An aspartate, with its negative charge exposed on the face of a helix, sat in the middle of this binding site. The target was a DUF86 domain-containing protein from Ignavibacteria, and the binder was a nanobody. Every structure here was modelled, and every gain, loss or tie in binding was a computational estimate, with nothing measured.

The target sequence was: MGNEDRIRILHMIDAAVEALSFIDDVDKKIFSQSRILILSVIKDIEIIGEAASKISEETKLLYSEIPWKDIVGMRNRLIHGYFDVNINLVWNTTKNNLPPLIKSLKEIITKENE

The starting nanobody was: QVQLVESGGGLVQPGGSLRLSCAASGFTLSEASMNWYRQVPGQGLEWVTSIGPSGVKIYADSVKGRFTVSRDNPKSTVSLQMNSLKPEDTGVYYCMALQTRGSFYYHWGQGTQVTVSS

Computed backbone of the complex, before any changes:
Amino acid sequence: MGNEDRIRILHMIDAAVEALSFIDDVDKKIFSQSRILILSVIKDIEIIGEAASKISEETKLLYSEIPWKDIVGMRNRLIHGYFDVNINLVWNTTKNNLPPLIKSLKEIITKENE
Amino acid sequence: QVQLVESGGGLVQPGGSLRLSCAASGFTLSEASMNWYRQVPGQGLEWVTSIGPSGVKIYADSVKGRFTVSRDNPKSTVSLQMNSLKPEDTGVYYCMALQTRGSFYYHWGQGTQVTVSS
């Protein structure tokens, strides 16, 4: 795995951890009413998708258990325009999909640092 | 004012060790990805290592096993322990902070010279 892909995976981990921190001890109702929280999580999702889009095909094949295509497309499914945000889907994606992604990405880095 | 100040560079023989320090001010270190880059004369900047806010560390292949990055968030410092130094490690080492929230900024230090020569 190349150095640039290591950096991209680190950025994916950091953005995903940050997104989860924004909703820690926050219920869905409070999240849905907070423009700052929504935009903050969306920004982190965009960082994750952008980094994933630049991961090399070699790395994607080596770690094919990661749903790279779904990650790259994640931002587009959540946001249909500059102001058209699917808040429920943003919440569910963050709450349910980011924790297992973080675990898988950390396992990759552990193997690569050996 | 955001400020990064590197220190700990110097002249060392091959096989020796140095510990670089990066003192940070004007931002919350614990929220930033902290990075070390080096400039080898006649070449572009080369990425060396990063440590994320989550504590995850990554290394370039050329330094893996020899260098260790760490952060001390209460003291607002990042350190780079460099062991088994080679002449190829010679360069100016820069600390760089990357923040993704609010005002998204790359902040660079001034650099510290590391010279590895026999």

Counting sequentially along each chain, with no antibody numbering scheme, that aspartate was Asp14. The nanobody's CDR2 lay across it and a greasy neighbouring patch, while CDR3 reached toward the target's His11, Phe22 and Ile47. Each mutant was built on the best design so far, which I'll call the template, and judged against it. All swaps were in the nanobody.

We began with P53R+T100A. Pro53 in CDR2 rested against the target's Asp14, and Thr100 in CDR3 against its Ile47. Following these swaps, the complex showed greatly improved predicted binding, and the mutant became the template. Arg53 kept the contact with Asp14, added a backbone hydrogen bond to it, and formed salt bridges with both Asp14 and the target's Glu18. Ala100 held no steady contact. A positive charge beside acidic residues was the likely benefit, though the swaps were not tested apart.

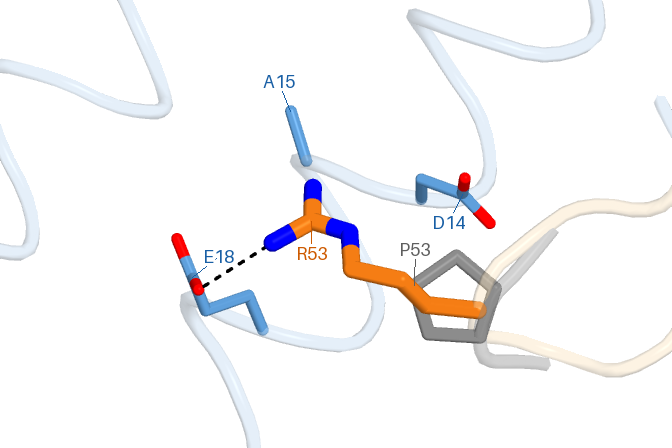
P53R is shown by the target's Asp14, Ala15 and Glu18, with the old side chain gray, the new one orange and target residues blue. Dashes in these pictures mark polar contacts in a single prediction; the text counts only contacts that most of the models share.

Next came S54Y+Y105E. Ser54 in CDR2 hydrogen-bonded to the target's Asp14, while Tyr105 in CDR3 had no lasting contact. Introduced into this binder, the pair was a large predicted setback. The mutant could not be placed reliably on the target. Losing the serine's hydrogen bonds may have mattered in this background, but neither swap could be blamed alone.

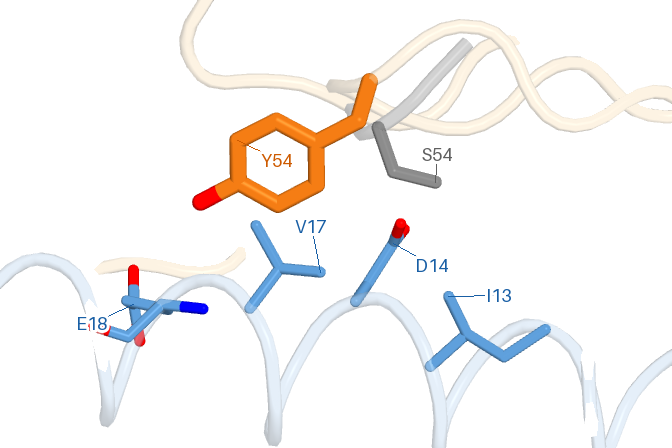
S54Y is overlaid on the template's pose, near the target's Ile13, Asp14, Val17 and Glu18.

In L98F+Y105E, both swaps fell in CDR3, where Leu98 only grazed the target's His11 and Tyr105 made no stable contact. In comparison to the template, this binder showed a gain in predicted affinity, and both swaps were carried forward. Phe98 now lay against His11, while Glu105 found no partner. The broad aromatic ring plausibly met the histidine better than leucine had.

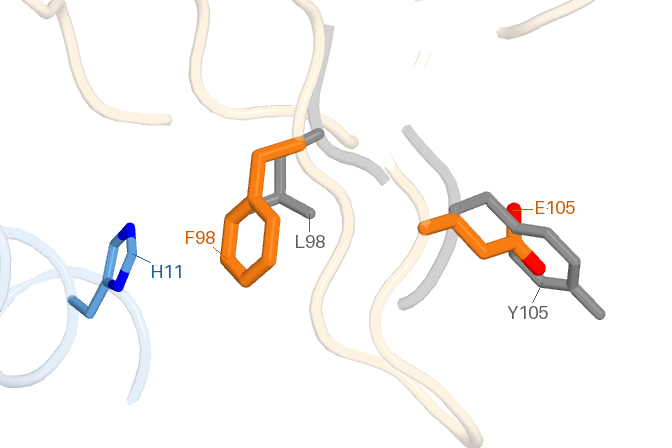
L98F+Y105E is shown with the target's His11.

G52S+R101L changed Gly52 in CDR2, which brushed the target's Leu10 and Asp14, and Arg101 in CDR3, which in this template just skimmed its Glu18 and Lys43. Binding-wise, the mutant was predicted to be badly impaired. Ser52 did touch Leu10 and hydrogen-bond to Asp14, and Leu101 reached the target's Ile47. But the nanobody's Trp47 lost the target's Arg6, and its Val56 lost Leu10 and Lys106. Perhaps adding a side chain at 52 pried the surfaces apart.

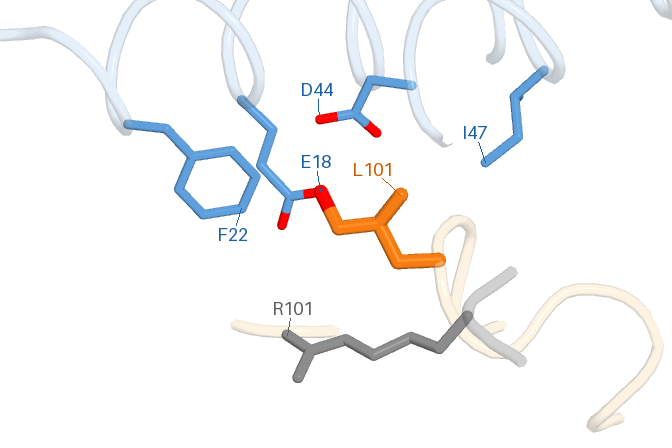
R101L is shown among the target's Glu18, Phe22, Asp44 and Ile47.

S33L+S50R replaced two serines: Ser33 in CDR1, lightly touching the target's His11 and Asp14, and Ser50 in CDR2, just reaching its Leu10. This pair was likely a major setback. No trustworthy model of the complex emerged. Light contact need not mean spare room, and the larger side chains may have crowded the helix.

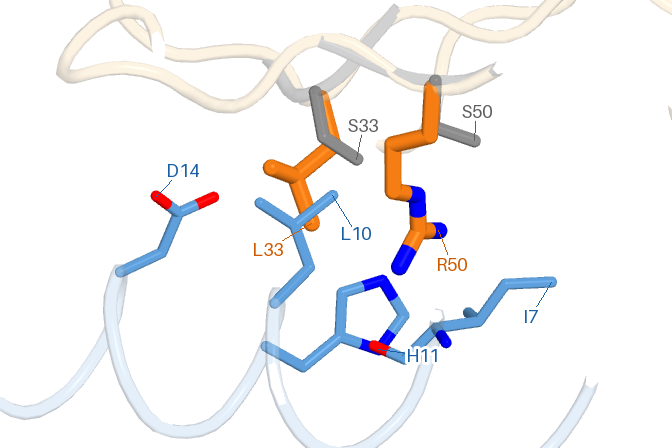
S33L+S50R is overlaid on the template's pose, by the target's Ile7, Leu10, His11 and Asp14.

S50I+V56Y stayed within CDR2. Ser50 grazed the target's Leu10, and Val56 nestled among its Leu10, Ile13, Lys106 and Ile109. Following these swaps, the complex showed severely impaired predicted binding. The nanobody sat differently, with Tyr56 against the target's Val17 and Ile50 holding nothing steadily. The ring was probably too big for the space that valine had filled.

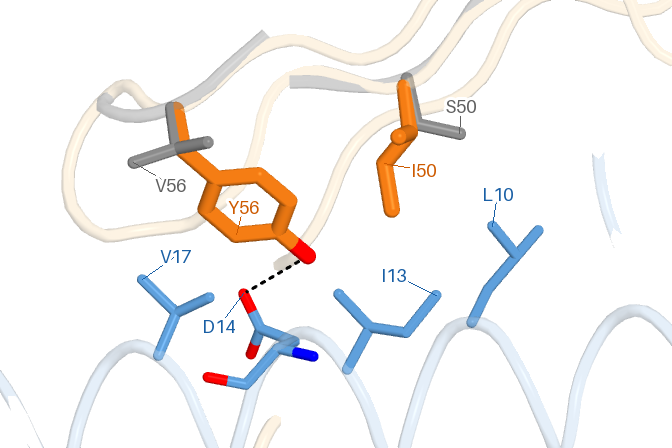
S50I+V56Y is shown with the old binder overlaid on the new pose, by the target's Leu10, Ile13, Asp14 and Val17.

Then came R53Y+I58M. Arg53 made the salt bridges to the target's Asp14 and Glu18, and Ile58, also in CDR2, fitted against its Arg6, Ile7, Leu10 and Ile109. Introduced into this binder, the pair was a large setback for modelled binding. The complex had no dependable arrangement. Removing the charge and trading a branched side chain for a flexible one could each have contributed.

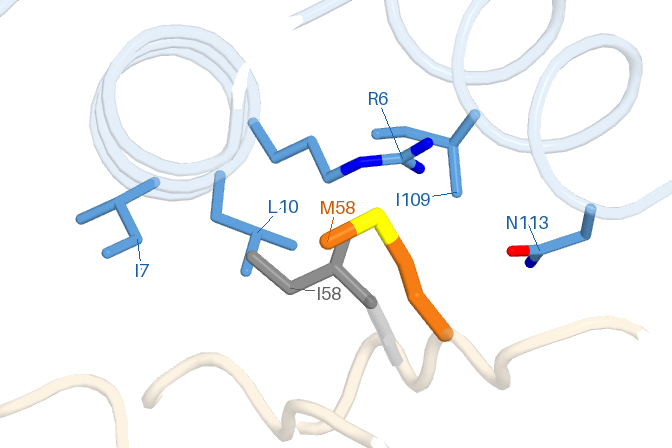
I58M is shown among the target's Arg6, Ile7, Leu10, Ile109 and Asn113.

S33K+S54H altered Ser33, at the edge of contact with the target's His11 and Asp14, and Ser54, which hydrogen-bonded to Asp14. In comparison to the template, this binder showed a steep loss of predicted affinity. Its position on the target was uncertain, so contacts offered no explanation. Simply putting a positive charge near Asp14 was apparently not enough.

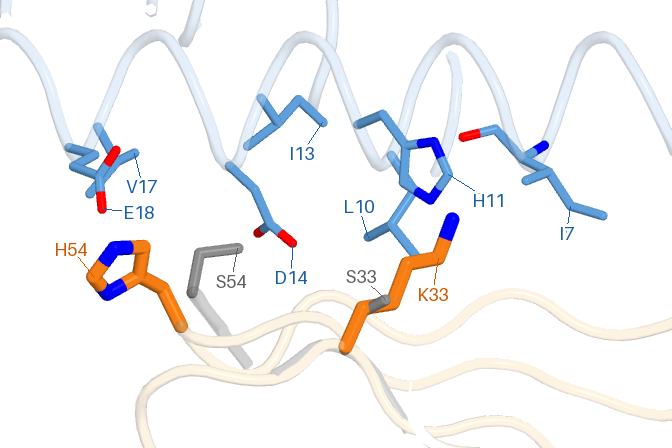
S33K+S54H is overlaid on the template's pose, near the target's Leu10, His11, Asp14 and Glu18.

R53P+Q99R restored the original proline in place of Arg53, the partner of the target's Asp14 and Glu18, and changed Gln99 in CDR3, which had no steady contact. Binding-wise, the mutant was computed to be far worse. It settled into no convincing pose. Proline could offer neither a charge nor a backbone hydrogen bond donor, but the starting design had docked with it, so Arg99 may have shared the blame.

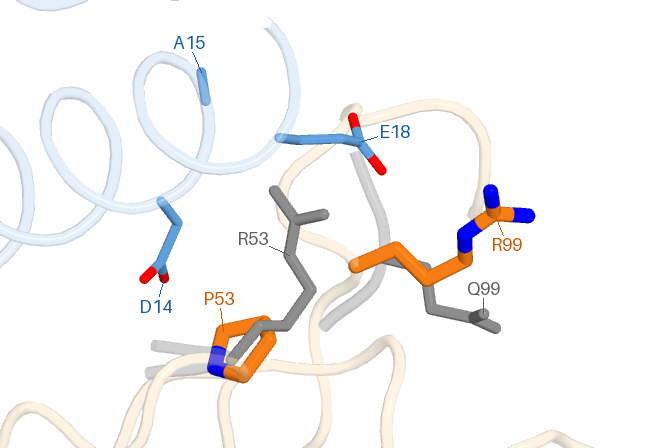
Q99R and R53P are shown with the target's Asp14, Ala15 and Glu18.

In S33F+K57N, the old Ser33 brushed the target's His11 and Asp14, and Lys57 in CDR2 hydrogen-bonded through the backbone to its Asn113. This pair was likely a severe setback. Asn57 kept that bond, and Phe33 pressed on the target's Leu10 and His11, but the nanobody's Trp47 lost the target's Arg6. Every mutant with a bulkier residue at 33 had fared badly, which suggested limited room, although each carried a second swap.

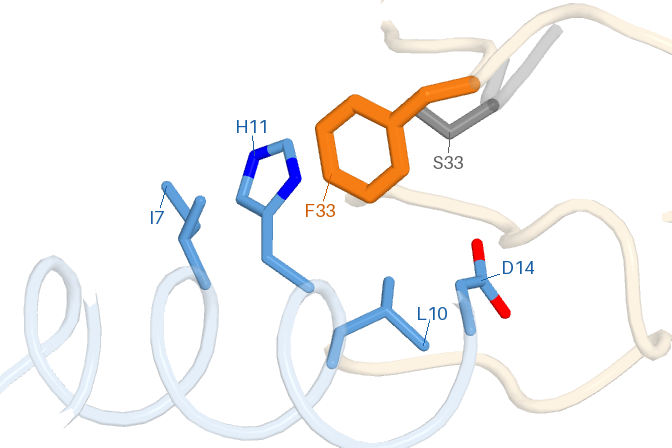
S33F is shown beside the target's Ile7, Leu10, His11 and Asp14.

R53K+S54Y changed neighbours: Arg53, paired with the target's Asp14 and Glu18, and Ser54, hydrogen-bonded to Asp14. Following these swaps, the complex showed improved predicted binding, and this became the template. Lys53 kept the backbone bond to Asp14 and the salt bridge to Glu18, but not the one to Asp14. Tyr54 spread across the target's Asp14, Val17 and Glu18, while the nanobody's Val56 let go of the target's Lys106. The wider coverage probably outweighed those losses. Tyr54 had earlier fared poorly alongside Arg53 and Leu98, so its value seemed to depend on context.

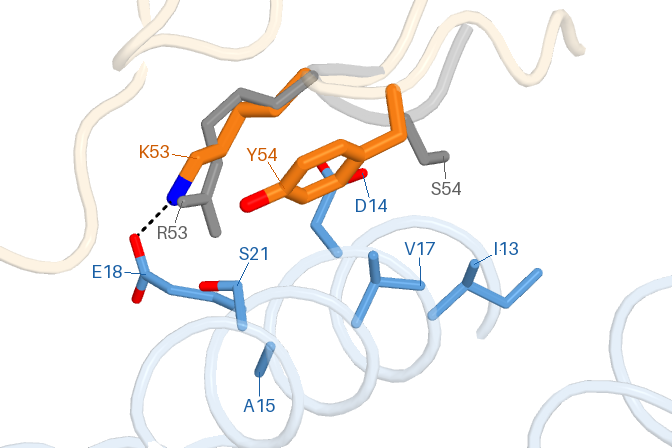
R53K+S54Y is shown along the target's Asp14, Val17, Glu18 and Ser21.

G52Y+F98T replaced Gly52, which skimmed the target's Leu10 and Asp14, and Phe98, which lay against its His11. Introduced into this binder, the pair was a major predicted setback. The mutant could not be docked with any certainty. Tyrosine may have found no room where glycine sat, and threonine had no ring to offer His11.

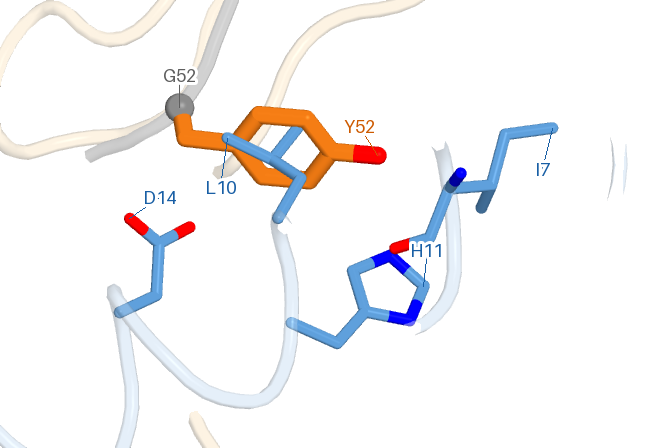
G52Y is overlaid on the template's pose, by the target's Ile7, Leu10, His11 and Asp14.

For I51M+Y54A, the old Ile51 in CDR2 hardly reached the target's Leu10, while Tyr54 covered its Asp14, Val17 and Glu18. In comparison to the template, this binder showed a loss of predicted affinity. Met51 remained just as peripheral. Ala54 touched Val17 and made a backbone hydrogen bond to Asp14, but no longer reached Glu18. The missing ring was the likelier cause.

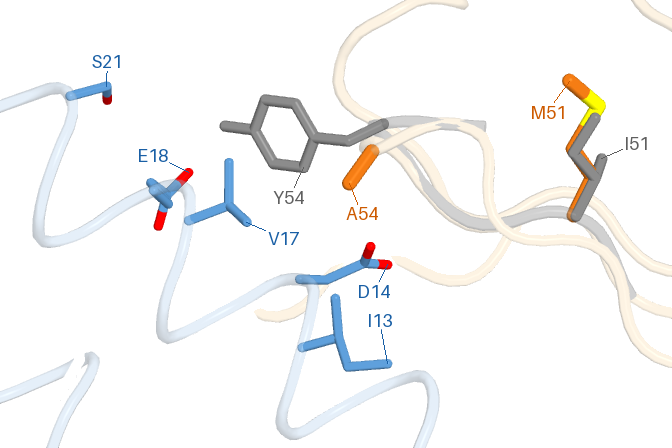
I51M+Y54A is shown near the target's Asp14, Val17, Glu18 and Ser21.

Y54R+Y59E removed two CDR2 tyrosines, Tyr54 over the target's Asp14, Val17 and Glu18, and Tyr59 at the fringe of its Arg6 and Asn113. Binding-wise, the mutant was predicted to be greatly impaired. No credible pose was found, although each new charge looked complementary to its surroundings. Arginine may have been a poor substitute for a flat ring over Val17, but the cause stayed unresolved.

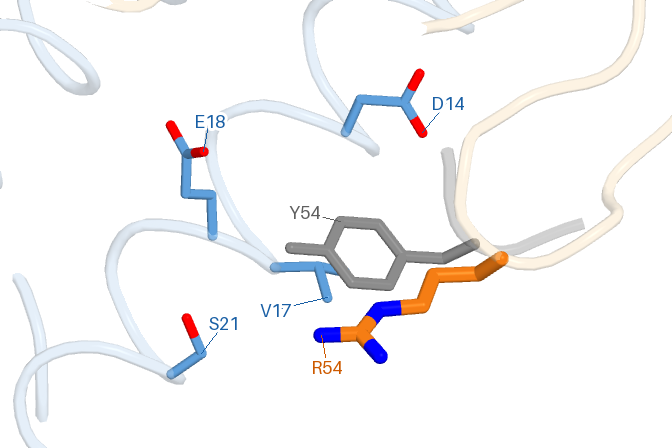
Y54R is shown by the target's Asp14, Val17, Glu18 and Ser21.

Y54H+I58V shrank both Tyr54, lying on the target's Asp14, Val17 and Glu18, and Ile58, set against its Arg6, Ile7, Leu10 and Ile109. The pair was likely a setback. His54 retained only Val17, and Val58 only Arg6 and Ile109. Both side chains seemed too small to cover their patches.

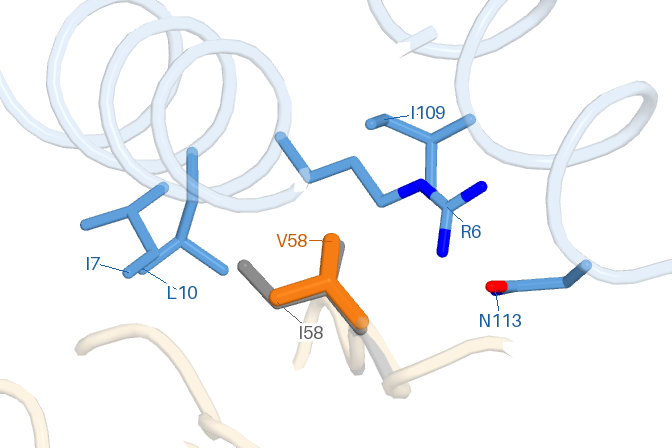
I58V is shown among the target's Arg6, Ile7, Leu10, Ile109 and Asn113.

Y54V+I58F began from those same contacts, Tyr54 on the target's acidic stretch and Ile58 on its greasy patch. Following these swaps, the complex showed sharply impaired predicted binding. Val54 touched the target's Val17 and made a backbone bond to its Asp14. Phe58 gained the target's Ile9 but lost Ile7, and the nanobody's Val56 lost the target's Leu10. The ring at 58 may have disturbed a snug fit, compounding the loss of the ring at 54.

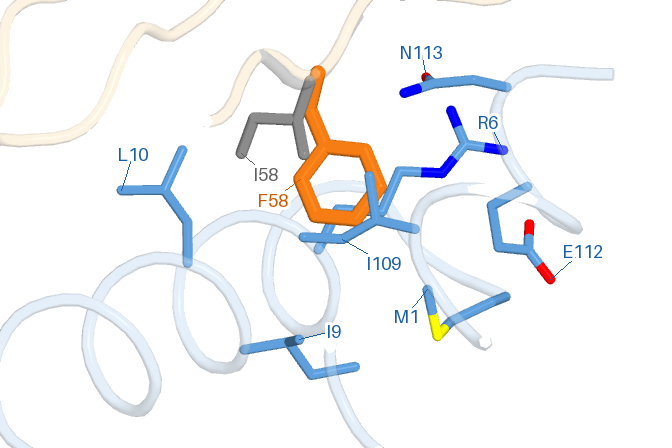
I58F is shown with the target's Arg6, Ile9, Leu10, Ile109 and Asn113.

In Y54F+R101V, Tyr54 again started on the target's Asp14, Val17 and Glu18. Arg101, in this template, formed salt bridges with the target's Glu18 and Asp44, leaned on its Phe22, Ser40 and Lys43, and hydrogen-bonded to the Ser40 backbone. Introduced into this binder, the pair was roughly neutral for predicted binding, and the template stayed. Phe54 kept the tyrosine's contacts, suggesting the hydroxyl was dispensable. Val101 held nothing steadily. The contacts did not explain why that cost so little, unless Phe54 compensated.

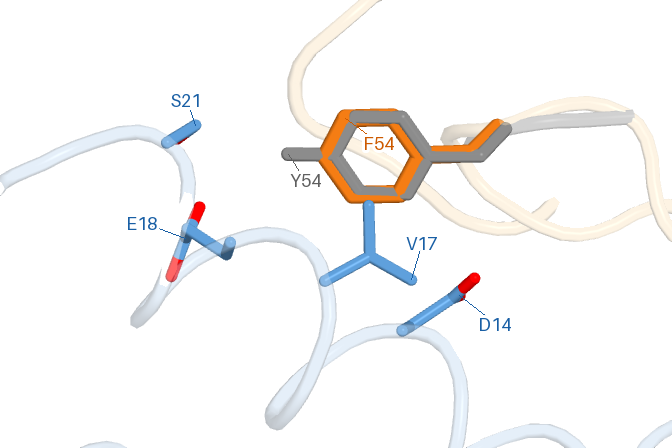
Y54F is shown against the target's Asp14, Val17, Glu18 and Ser21.

K53N+F98E changed Lys53, which touched the target's Asp14 and formed a salt bridge with its Glu18, and Phe98, which rested on its His11. In comparison to the template, this binder showed a loss of modelled affinity. Asn53 kept the Asp14 contacts but lost the salt bridge, and Glu98 hydrogen-bonded to His11. The nanobody's Arg101 also lost its bonds to the target's Ser40 backbone and Asp44. A shift toward negative charge probably suited this acidic surface poorly.

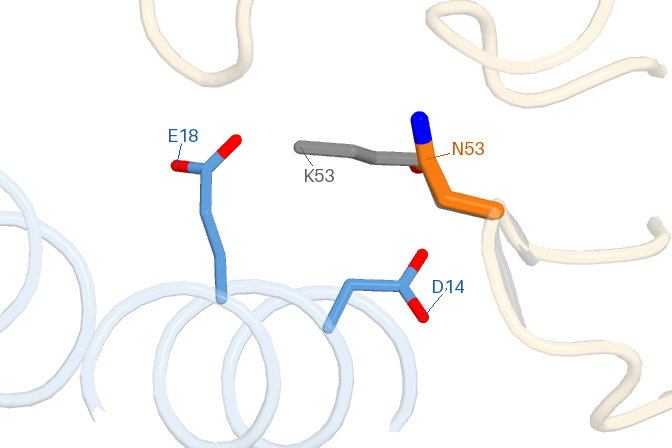
K53N is shown beside the target's Asp14 and Glu18.

The best design overall was therefore the template reached with R53K+S54Y. It differed from the start by P53K+S54Y+L98F+T100A+Y105E, had a confidently modelled interface, and was predicted to bind far better.

Its sequence was: QVQLVESGGGLVQPGGSLRLSCAASGFTLSEASMNWYRQVPGQGLEWVTSIGKYGVKIYADSVKGRFTVSRDNPKSTVSLQMNSLKPEDTGVYYCMAFQARGSFEYHWGQGTQVTVSS

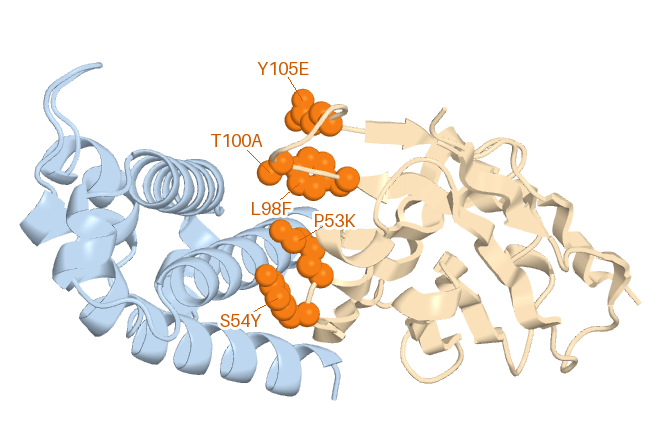
The whole final complex is shown with the target pale blue, the binder pale orange and the side chains that differ from the start as orange spheres.

So what did this target want from a binder? Since swaps always came in pairs, the lessons were inferences. The predictions favored a lysine or arginine at nanobody position 53, with its charge reaching the target's Glu18 and its backbone bonded to Asp14. Beside Lys53, they favored tyrosine or phenylalanine at 54, covering the target's Asp14, Val17 and Glu18, and they favored phenylalanine at 98 against its His11. The greasy patch around the target's Ile7, Leu10, Ile13 and Ile109 was best served by the nanobody's branched Val56 and Ile58.

The nanobody's framework contributed too, though it was never varied: Trp47 met the target's Asn3 and Ile7, Asp61 paired with its Arg6, and Lys64 bonded to the backbone of its Glu112 and Glu114. The nanobody's Arg101 looked well connected, yet could be replaced at little predicted cost alongside Phe54.

The predictions argued against enlarging the nanobody's Ser33, Ser50 or Gly52, putting rings at 56 or 58, shortening Ile58, and giving up the charge at 53 or the rings at 54 and 98. They favored small residues where the helix passed close, and charge and aromatic surface where the target had partners for them.